Substitutions in a nanobody designed against YgiN

The target is the quinol monooxygenase YgiN from Burkholderiaceae: MQAKIAVIGTLRISPQQVRKVIPHLRTLIEASRLHEGCIAYDVAEDCFEPGVIRVSEIWNDRECLESHISHPDVQPWHAALRSFDVLESRYVVLEVSGANVI

The starting nanobody, numbered sequentially along its chain, is: QVQLQESGGGSVQAGGSLRLSCVASGSSISDYDMDWYRQAPGKQRELVAGITPDGDLKYGDFVKGRFTISRDNAKNTVYLQMDSLKPEDTAVYYCAAIKFFSAFALRTYWGHGTQVTVSS

Modelled complex:
Amino acid sequence: MQAKIAVIGTLRISPQQVRKVIPHLRTLIEASRLHEGCIAYDVAEDCFEPGVIRVSEIWNDRECLESHISHPDVQPWHAALRSFDVLESRYVVLEVSGANVI
Amino acid sequence: QVQLQESGGGSVQAGGSLRLSCVASGSSISDYDMDWYRQAPGKQRELVAGITPDGDLKYGDFVKGRFTISRDNAKNTVYLQMDSLKPEDTAVYYCAAIKFFSAFALRTYWGHGTQVTVSS
Repeated sequence: MQAKIAVIGTLRISPQQVRKVIPHLRTLIEASRLHEGCIAYDVAEDCFEPGVIRVSEIWNDRECLESHISHPDVQPWHAALRSFDVLESRYVVLEVSGANVI
Repeated sequence: QVQLQESGGGSVQAGGSLRLSCVASGSSISDYDMDWYRQAPGKQRELVAGITPDGDLKYGDFVKGRFTISRDNAKNTVYLQMDSLKPEDTAVYYCAAIKFFSAFALRTYWGHGTQVTVSS
């Protein structure tokens, strides 16, 4: 696995809205997994904190991540997210020296 | 960073009209999603109306054609025209500007709010 970039993201919305956001997340995930250099694009509900959504991404390099961030496929997600009460968002980009499957 | 200041709130009789203004400073709003929210005491904040840079509109279900959002980028201002007001529209109204930095990174900038009171 040749991976130079990992992303850890958090999105907190009202717990009552989680079911409504899921279809939009599925659309984003399916599109993002086809973007050049995407090794992993995973989104999960936090099992301990209602309303918290955790995002894990792995990319070949920073150029691939940057192309994804600006990709037109992300715009429907931004449009949909305006209908939700976003209480917190965080996006951490990690530059890694290597990755080994165990 | 953008700072937002609402104005135009006040007291009005049921059936009346108000026009809220939200003036932005510090940055141009031309690239921001601009929303109006409201919050009544003891209730959750709810979306009233929103407008994208491209002019796409959204309204809360309770609006039912009574309110109109618009933006004037030259004046760095967004408006909420509120017609046929009802006592249940009584709330503090907040302007918000939303900027996306990635799919999961956004910043929301809030105004201080303006009180709207509708009496029967």

All structures and outcomes here come from computation rather than measurement.

The first trial, A105D, presumably leaves the binder on par with the starting design in predicted binding. Alanine and aspartate at this CDR3 position both rest against the target's Y91, so the added charge seems tolerated without finding a partner. Nearby, the binder's S102 loses a backbone hydrogen bond to target H78, and its F104 slips off target L28 and Y41. The starting design remains the incumbent.

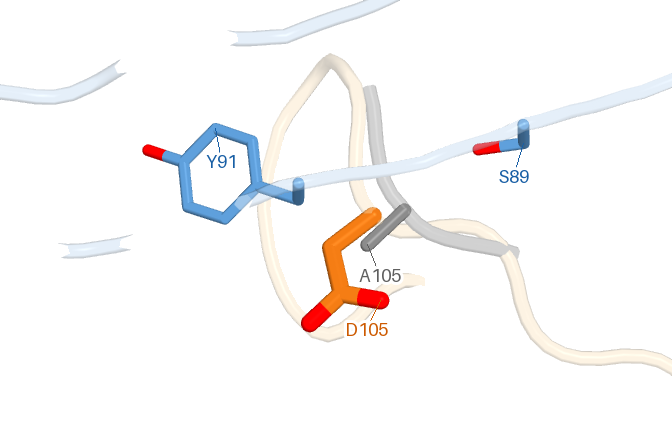
A105D beside target S89 and Y91, with the old side chain gray, the new one orange and the target's residues blue. Here and below, any dashes link polar atoms that lie close in one sampled model; the discussion ignores those that don't recur across predictions.

The I51E + S102W variant shows poorer predicted binding. In the incumbent, I51 of CDR2 only grazes the target's R82, while S102 of CDR3 lies against target I69 and Y91. The variant cannot be placed reliably. Tryptophan may be too large for the serine's site, or glutamate may disturb a normally inward-facing position.

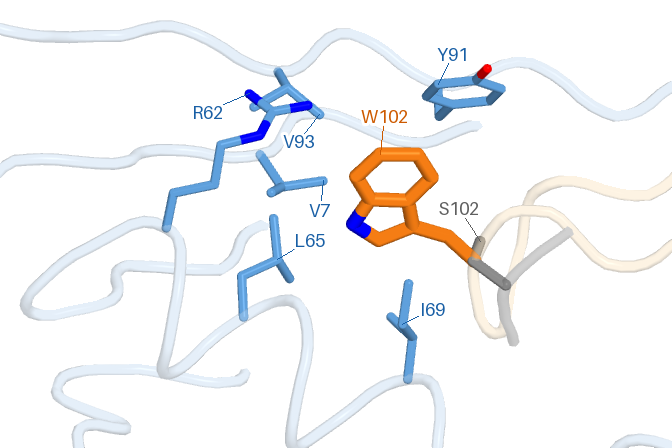
S102W with target L65, I69, Y91 and V93.

With D33N + L106A, binding is predicted to weaken. The binder's D33, in CDR1, forms a salt bridge with target R82. Its L106, in CDR3, covers target V86 and S89 and makes a backbone hydrogen bond to S89. The substitutions remove a charge and most of a hydrophobic side chain. Either loss could matter, and no dependable pose emerges to separate them.

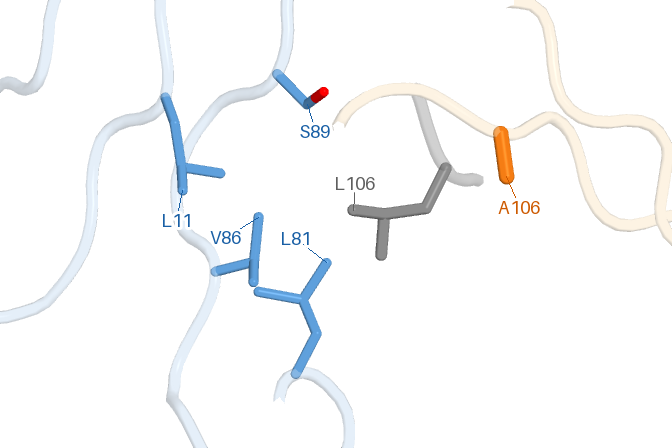
L106A with target L11, L81, V86 and S89.

The likely effect of G50H is that modelled binding gets neither stronger nor weaker. The CDR2 glycine sits at the fringe of target R82. The histidine variant's position on the target is uncertain, so this is weak evidence of tolerance, and the incumbent stays.

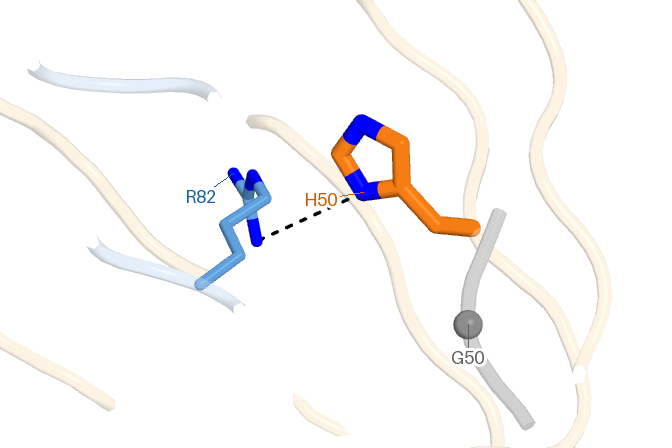
G50H near target R82.

After G50E, the binder is predicted to bind more loosely. An acid near target R82 might seem a natural match, but no convincing pose supports such a pairing. The binder already offers D33 and D35 to that arginine, and since histidine is about neutral here, excess negative charge is a more plausible cause than size alone.

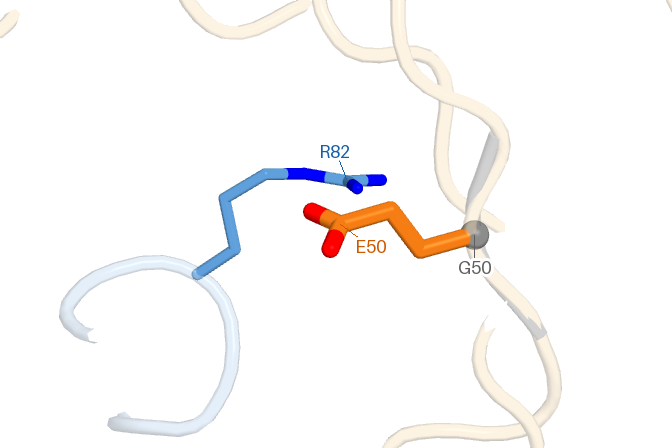
G50E near target R82, with the variant laid onto the earlier design's pose.

If L106H is applied to the binder, binding is expected to go down. This single substitution puts a polar ring where leucine meets target V86 and S89. The resulting pose is unresolved, but the outcome suggests that this patch prefers an aliphatic side chain, in keeping with the earlier variant containing L106A.

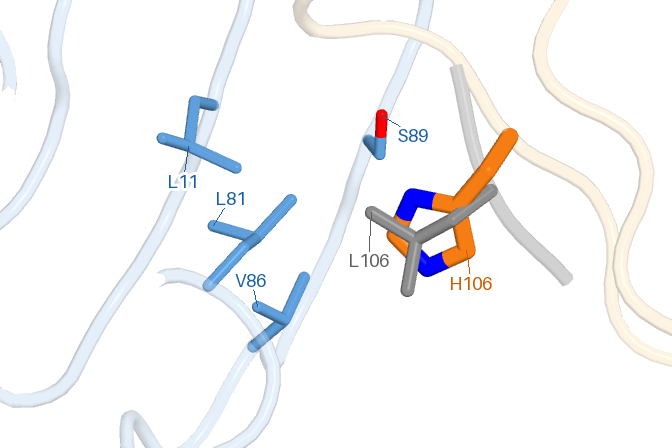
L106H with target L11, L81, V86 and S89.

T52S + S102R presumably makes the binder inferior to the incumbent in predicted binding. T52 of CDR2 leans on target R82, and serine lacks its methyl group. At 102, a long cation replaces a small residue beside target I69 and Y91. Lost packing and crowding are both possible, but the modelled complex is too uncertain to say.

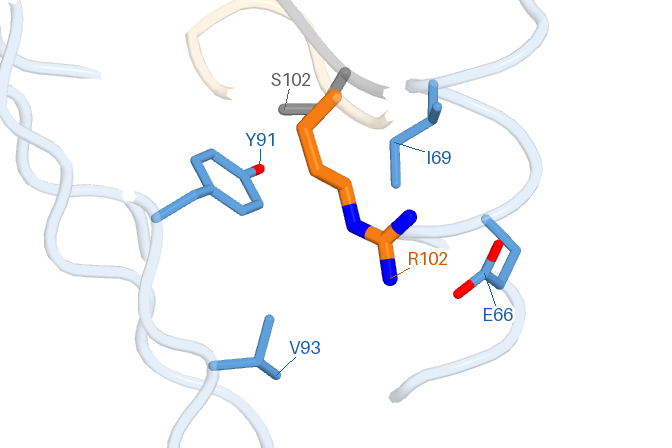
S102R with target E66, I69, Y91 and V93.

The A103K + F104Y variant shows poorer binding in the prediction. The binder's A103 touches target L28 and makes a backbone hydrogen bond to W77. Its F104 fills a pocket of target L11, L25, L28, Y41, V55, W77 and Y91. Burying a charge or a hydroxyl in such greasy surroundings can be costly, though without a trustworthy pose neither substitution can be singled out.

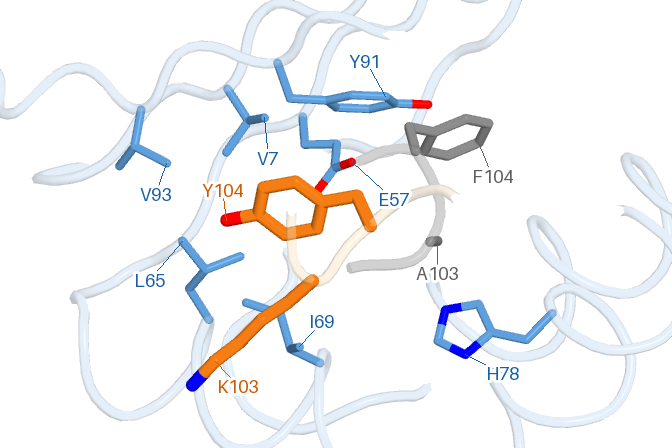
A103K + F104Y with target E57, L65, I69, H78 and Y91.

With D35E + I51L, predicted binding holds steady. The salt bridge from the binder's D35, in CDR1, to target R82 disappears, and neither new side chain keeps a consistent contact with the target. The bridge may be dispensable, or leucine may offset its loss. The pair is not retained.

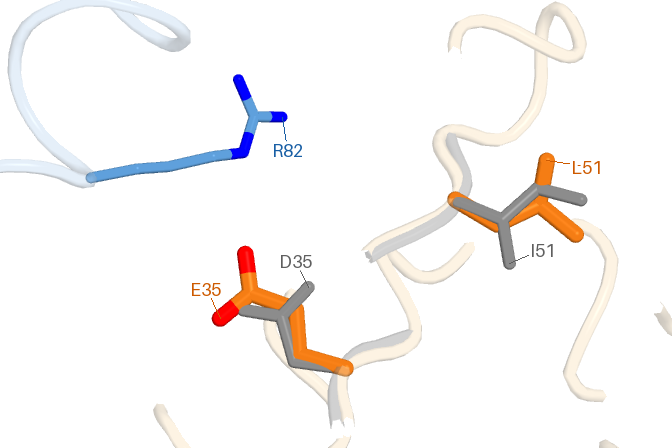
D35E + I51L near target R82, with the old binder laid onto the new pose.

The likely effect of S102R + L106S is that modelled binding gets weaker. Arginine again replaces the small residue beside target I69 and Y91, while serine removes the hydrophobic cover over target V86. No reliable arrangement is found. The result agrees with earlier trials at both positions but cannot apportion the loss.

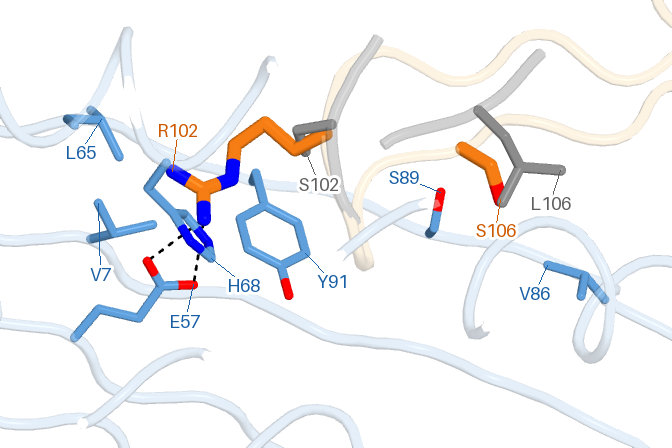
S102R + L106S with target L65, H68, V86, S89 and Y91.

After F104M, the binder is expected to bind more loosely. Methionine is hydrophobic but flexible, and it lacks the flat ring that phenylalanine sets among target L11, V55, W77 and Y91. The variant's placement is doubtful. Together with the variant containing F104Y, this suggests that the pocket favors a rigid, nonpolar ring.

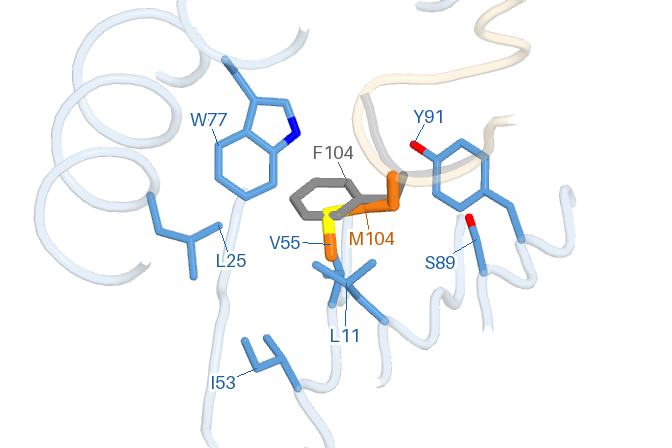
F104M with target L11, L25, V55, W77 and Y91.

If D33Y + A105L is applied to the binder, predicted binding goes up. Tyrosine gives up the salt bridge to target R82, but lies along H78 and R82 of that helix and hydrogen bonds to Q75. Leucine extends the alanine's contact with target Y91 along the strand to S89 and R90. The binder's F100 also reaches R82, while its F104 trades target L28, Y41 and W77 for V43. Broader packing plausibly outweighs the lost charge pair, although the credit is shared. This variant becomes the incumbent.

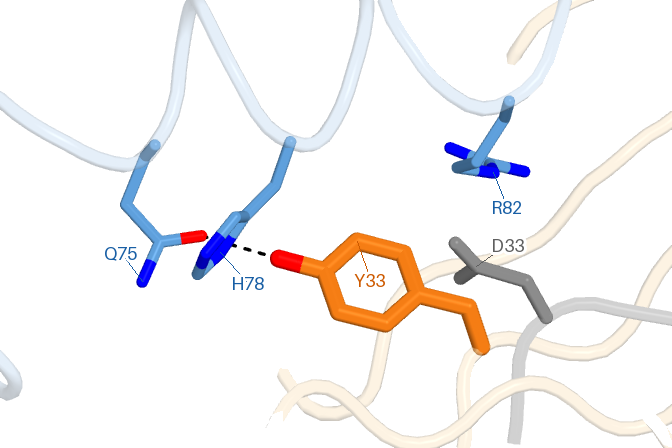
D33Y with target Q75, H78 and R82.

I51L presumably makes the binder superior to the incumbent in predicted binding. Leucine, like isoleucine, merely brushes target R82, so the contacts do not explain the gain. The same substitution brought no net benefit alongside D35E in the starting design, which suggests that its value depends on context. It is carried forward.

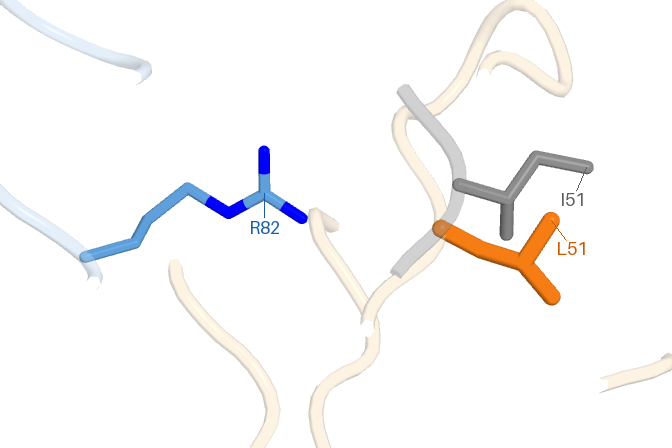
I51L near target R82.

The K58M + A103N variant shows better predicted binding. In CDR2, methionine surrenders the lysine's hydrogen bonds to target S83 and the backbone of A79, leaving only glancing contact. In CDR3, asparagine keeps the alanine's contact with target L28 and its backbone bond to W77, adds packing on V74 and W77, and hydrogen bonds to H68 and H78. The binder's F104 gains a bond between its backbone and that of target R90, while its S102 loses its backbone bond to H78. A compact amide may suit these histidines better than the lysine tried earlier, but A103N is not tested alone. Both substitutions join the incumbent.

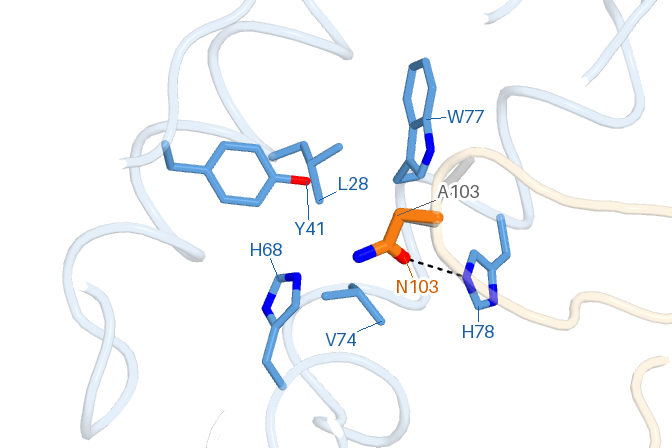
A103N with target L28, H68, V74, W77 and H78.

With G50Y + F101I, predicted binding weakens sharply. Tyrosine presses on target R82, while isoleucine in CDR3, like the phenylalanine before it, scarcely meets target I69. The binder's F104 regains target L25, Y41 and W77, but hydrogen bonds vanish from its framework Y37 to the R82 backbone, from F104 to R90 and from L106 to S89. Either substitution may shift the binder, and the added packing apparently fails to repay those losses. The incumbent stands.

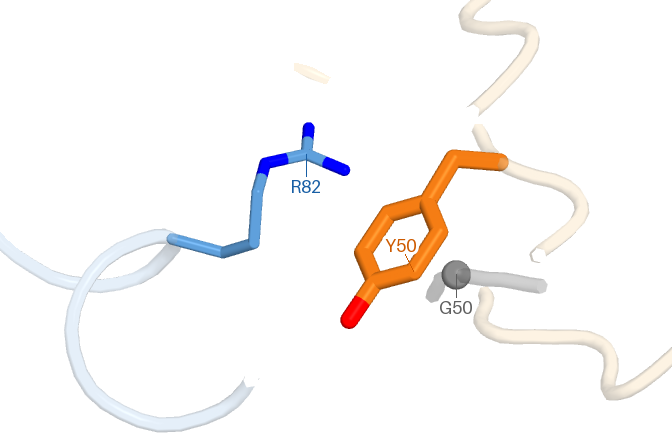
G50Y against target R82.

The likely effect of T52N + P53K is that modelled binding gets neither stronger nor weaker. Asparagine turns a marginal CDR2 contact with target R82 into a hydrogen bond, and the binder's F104 picks up target L25. Neither proline nor lysine at 53 engages the target consistently. The new bond may do little more than replace one with water, and the pair is not kept.

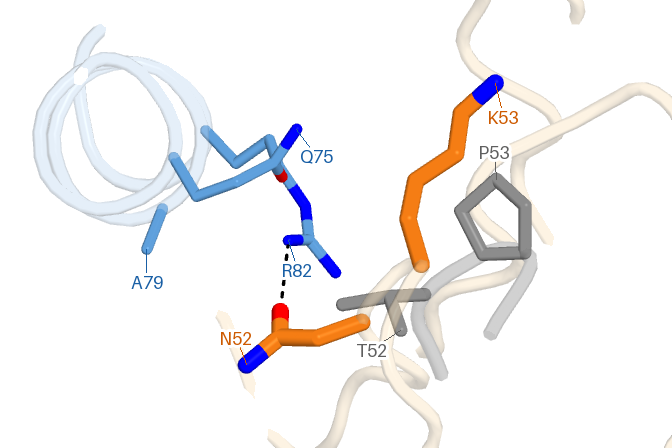
T52N + P53K with target Q75, A79 and R82.

The best design overall carries D33Y + I51L + K58M + A103N + A105L. It is predicted to bind far better than the starting design, with moderate confidence in its interface. Its sequence is: QVQLQESGGGSVQAGGSLRLSCVASGSSISDYYMDWYRQAPGKQRELVAGLTPDGDLMYGDFVKGRFTISRDNAKNTVYLQMDSLKPEDTAVYYCAAIKFFSNFLLRTYWGHGTQVTVSS

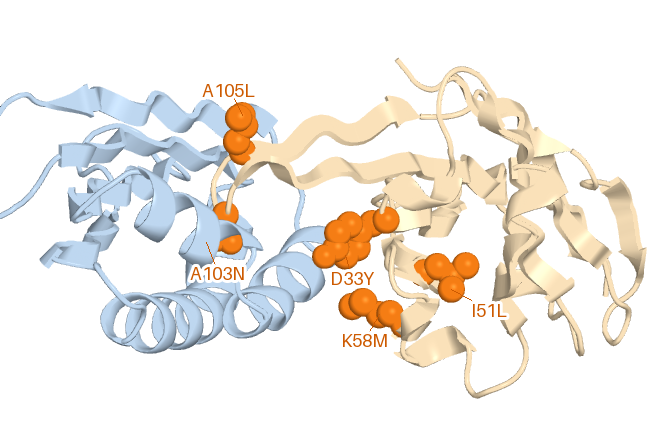
The whole final complex, with the target pale blue, the binder pale orange and the side chains that differ from the start as orange spheres.

The predictions favor a binder whose CDR3 carries most of the interface. They favor phenylalanine at 104 against target L11, V55 and Y91, and leucine at 106, with the backbones of these two residues bonded to target R90 and S89. Position 102 appears best kept small beside target I69 and Y91. Asparagine at 103, facing target H68 and H78, and leucine at 105, on target Y91, each belong to a favorable pair of substitutions.

Along the target helix bearing Q75, H78 and R82, the favored design places aromatic side chains at 33 and 100, retains the D35 salt bridge, and bonds Y37 to the R82 backbone. Leucine at 51 helps for reasons the contacts do not reveal, and the lysine at 58 appears dispensable.

The predictions argue against methionine at 104, histidine at 106 and glutamate at 50. Less directly, because these come only in pairs, they disfavor large residues at 102, lysine at 103 with tyrosine at 104, small residues at 106, and especially tyrosine at 50 with isoleucine at 101. Extra contacts near target R82 do not by themselves improve the prediction, and they appear a poor exchange for the backbone hydrogen bonds that hold CDR3 in place.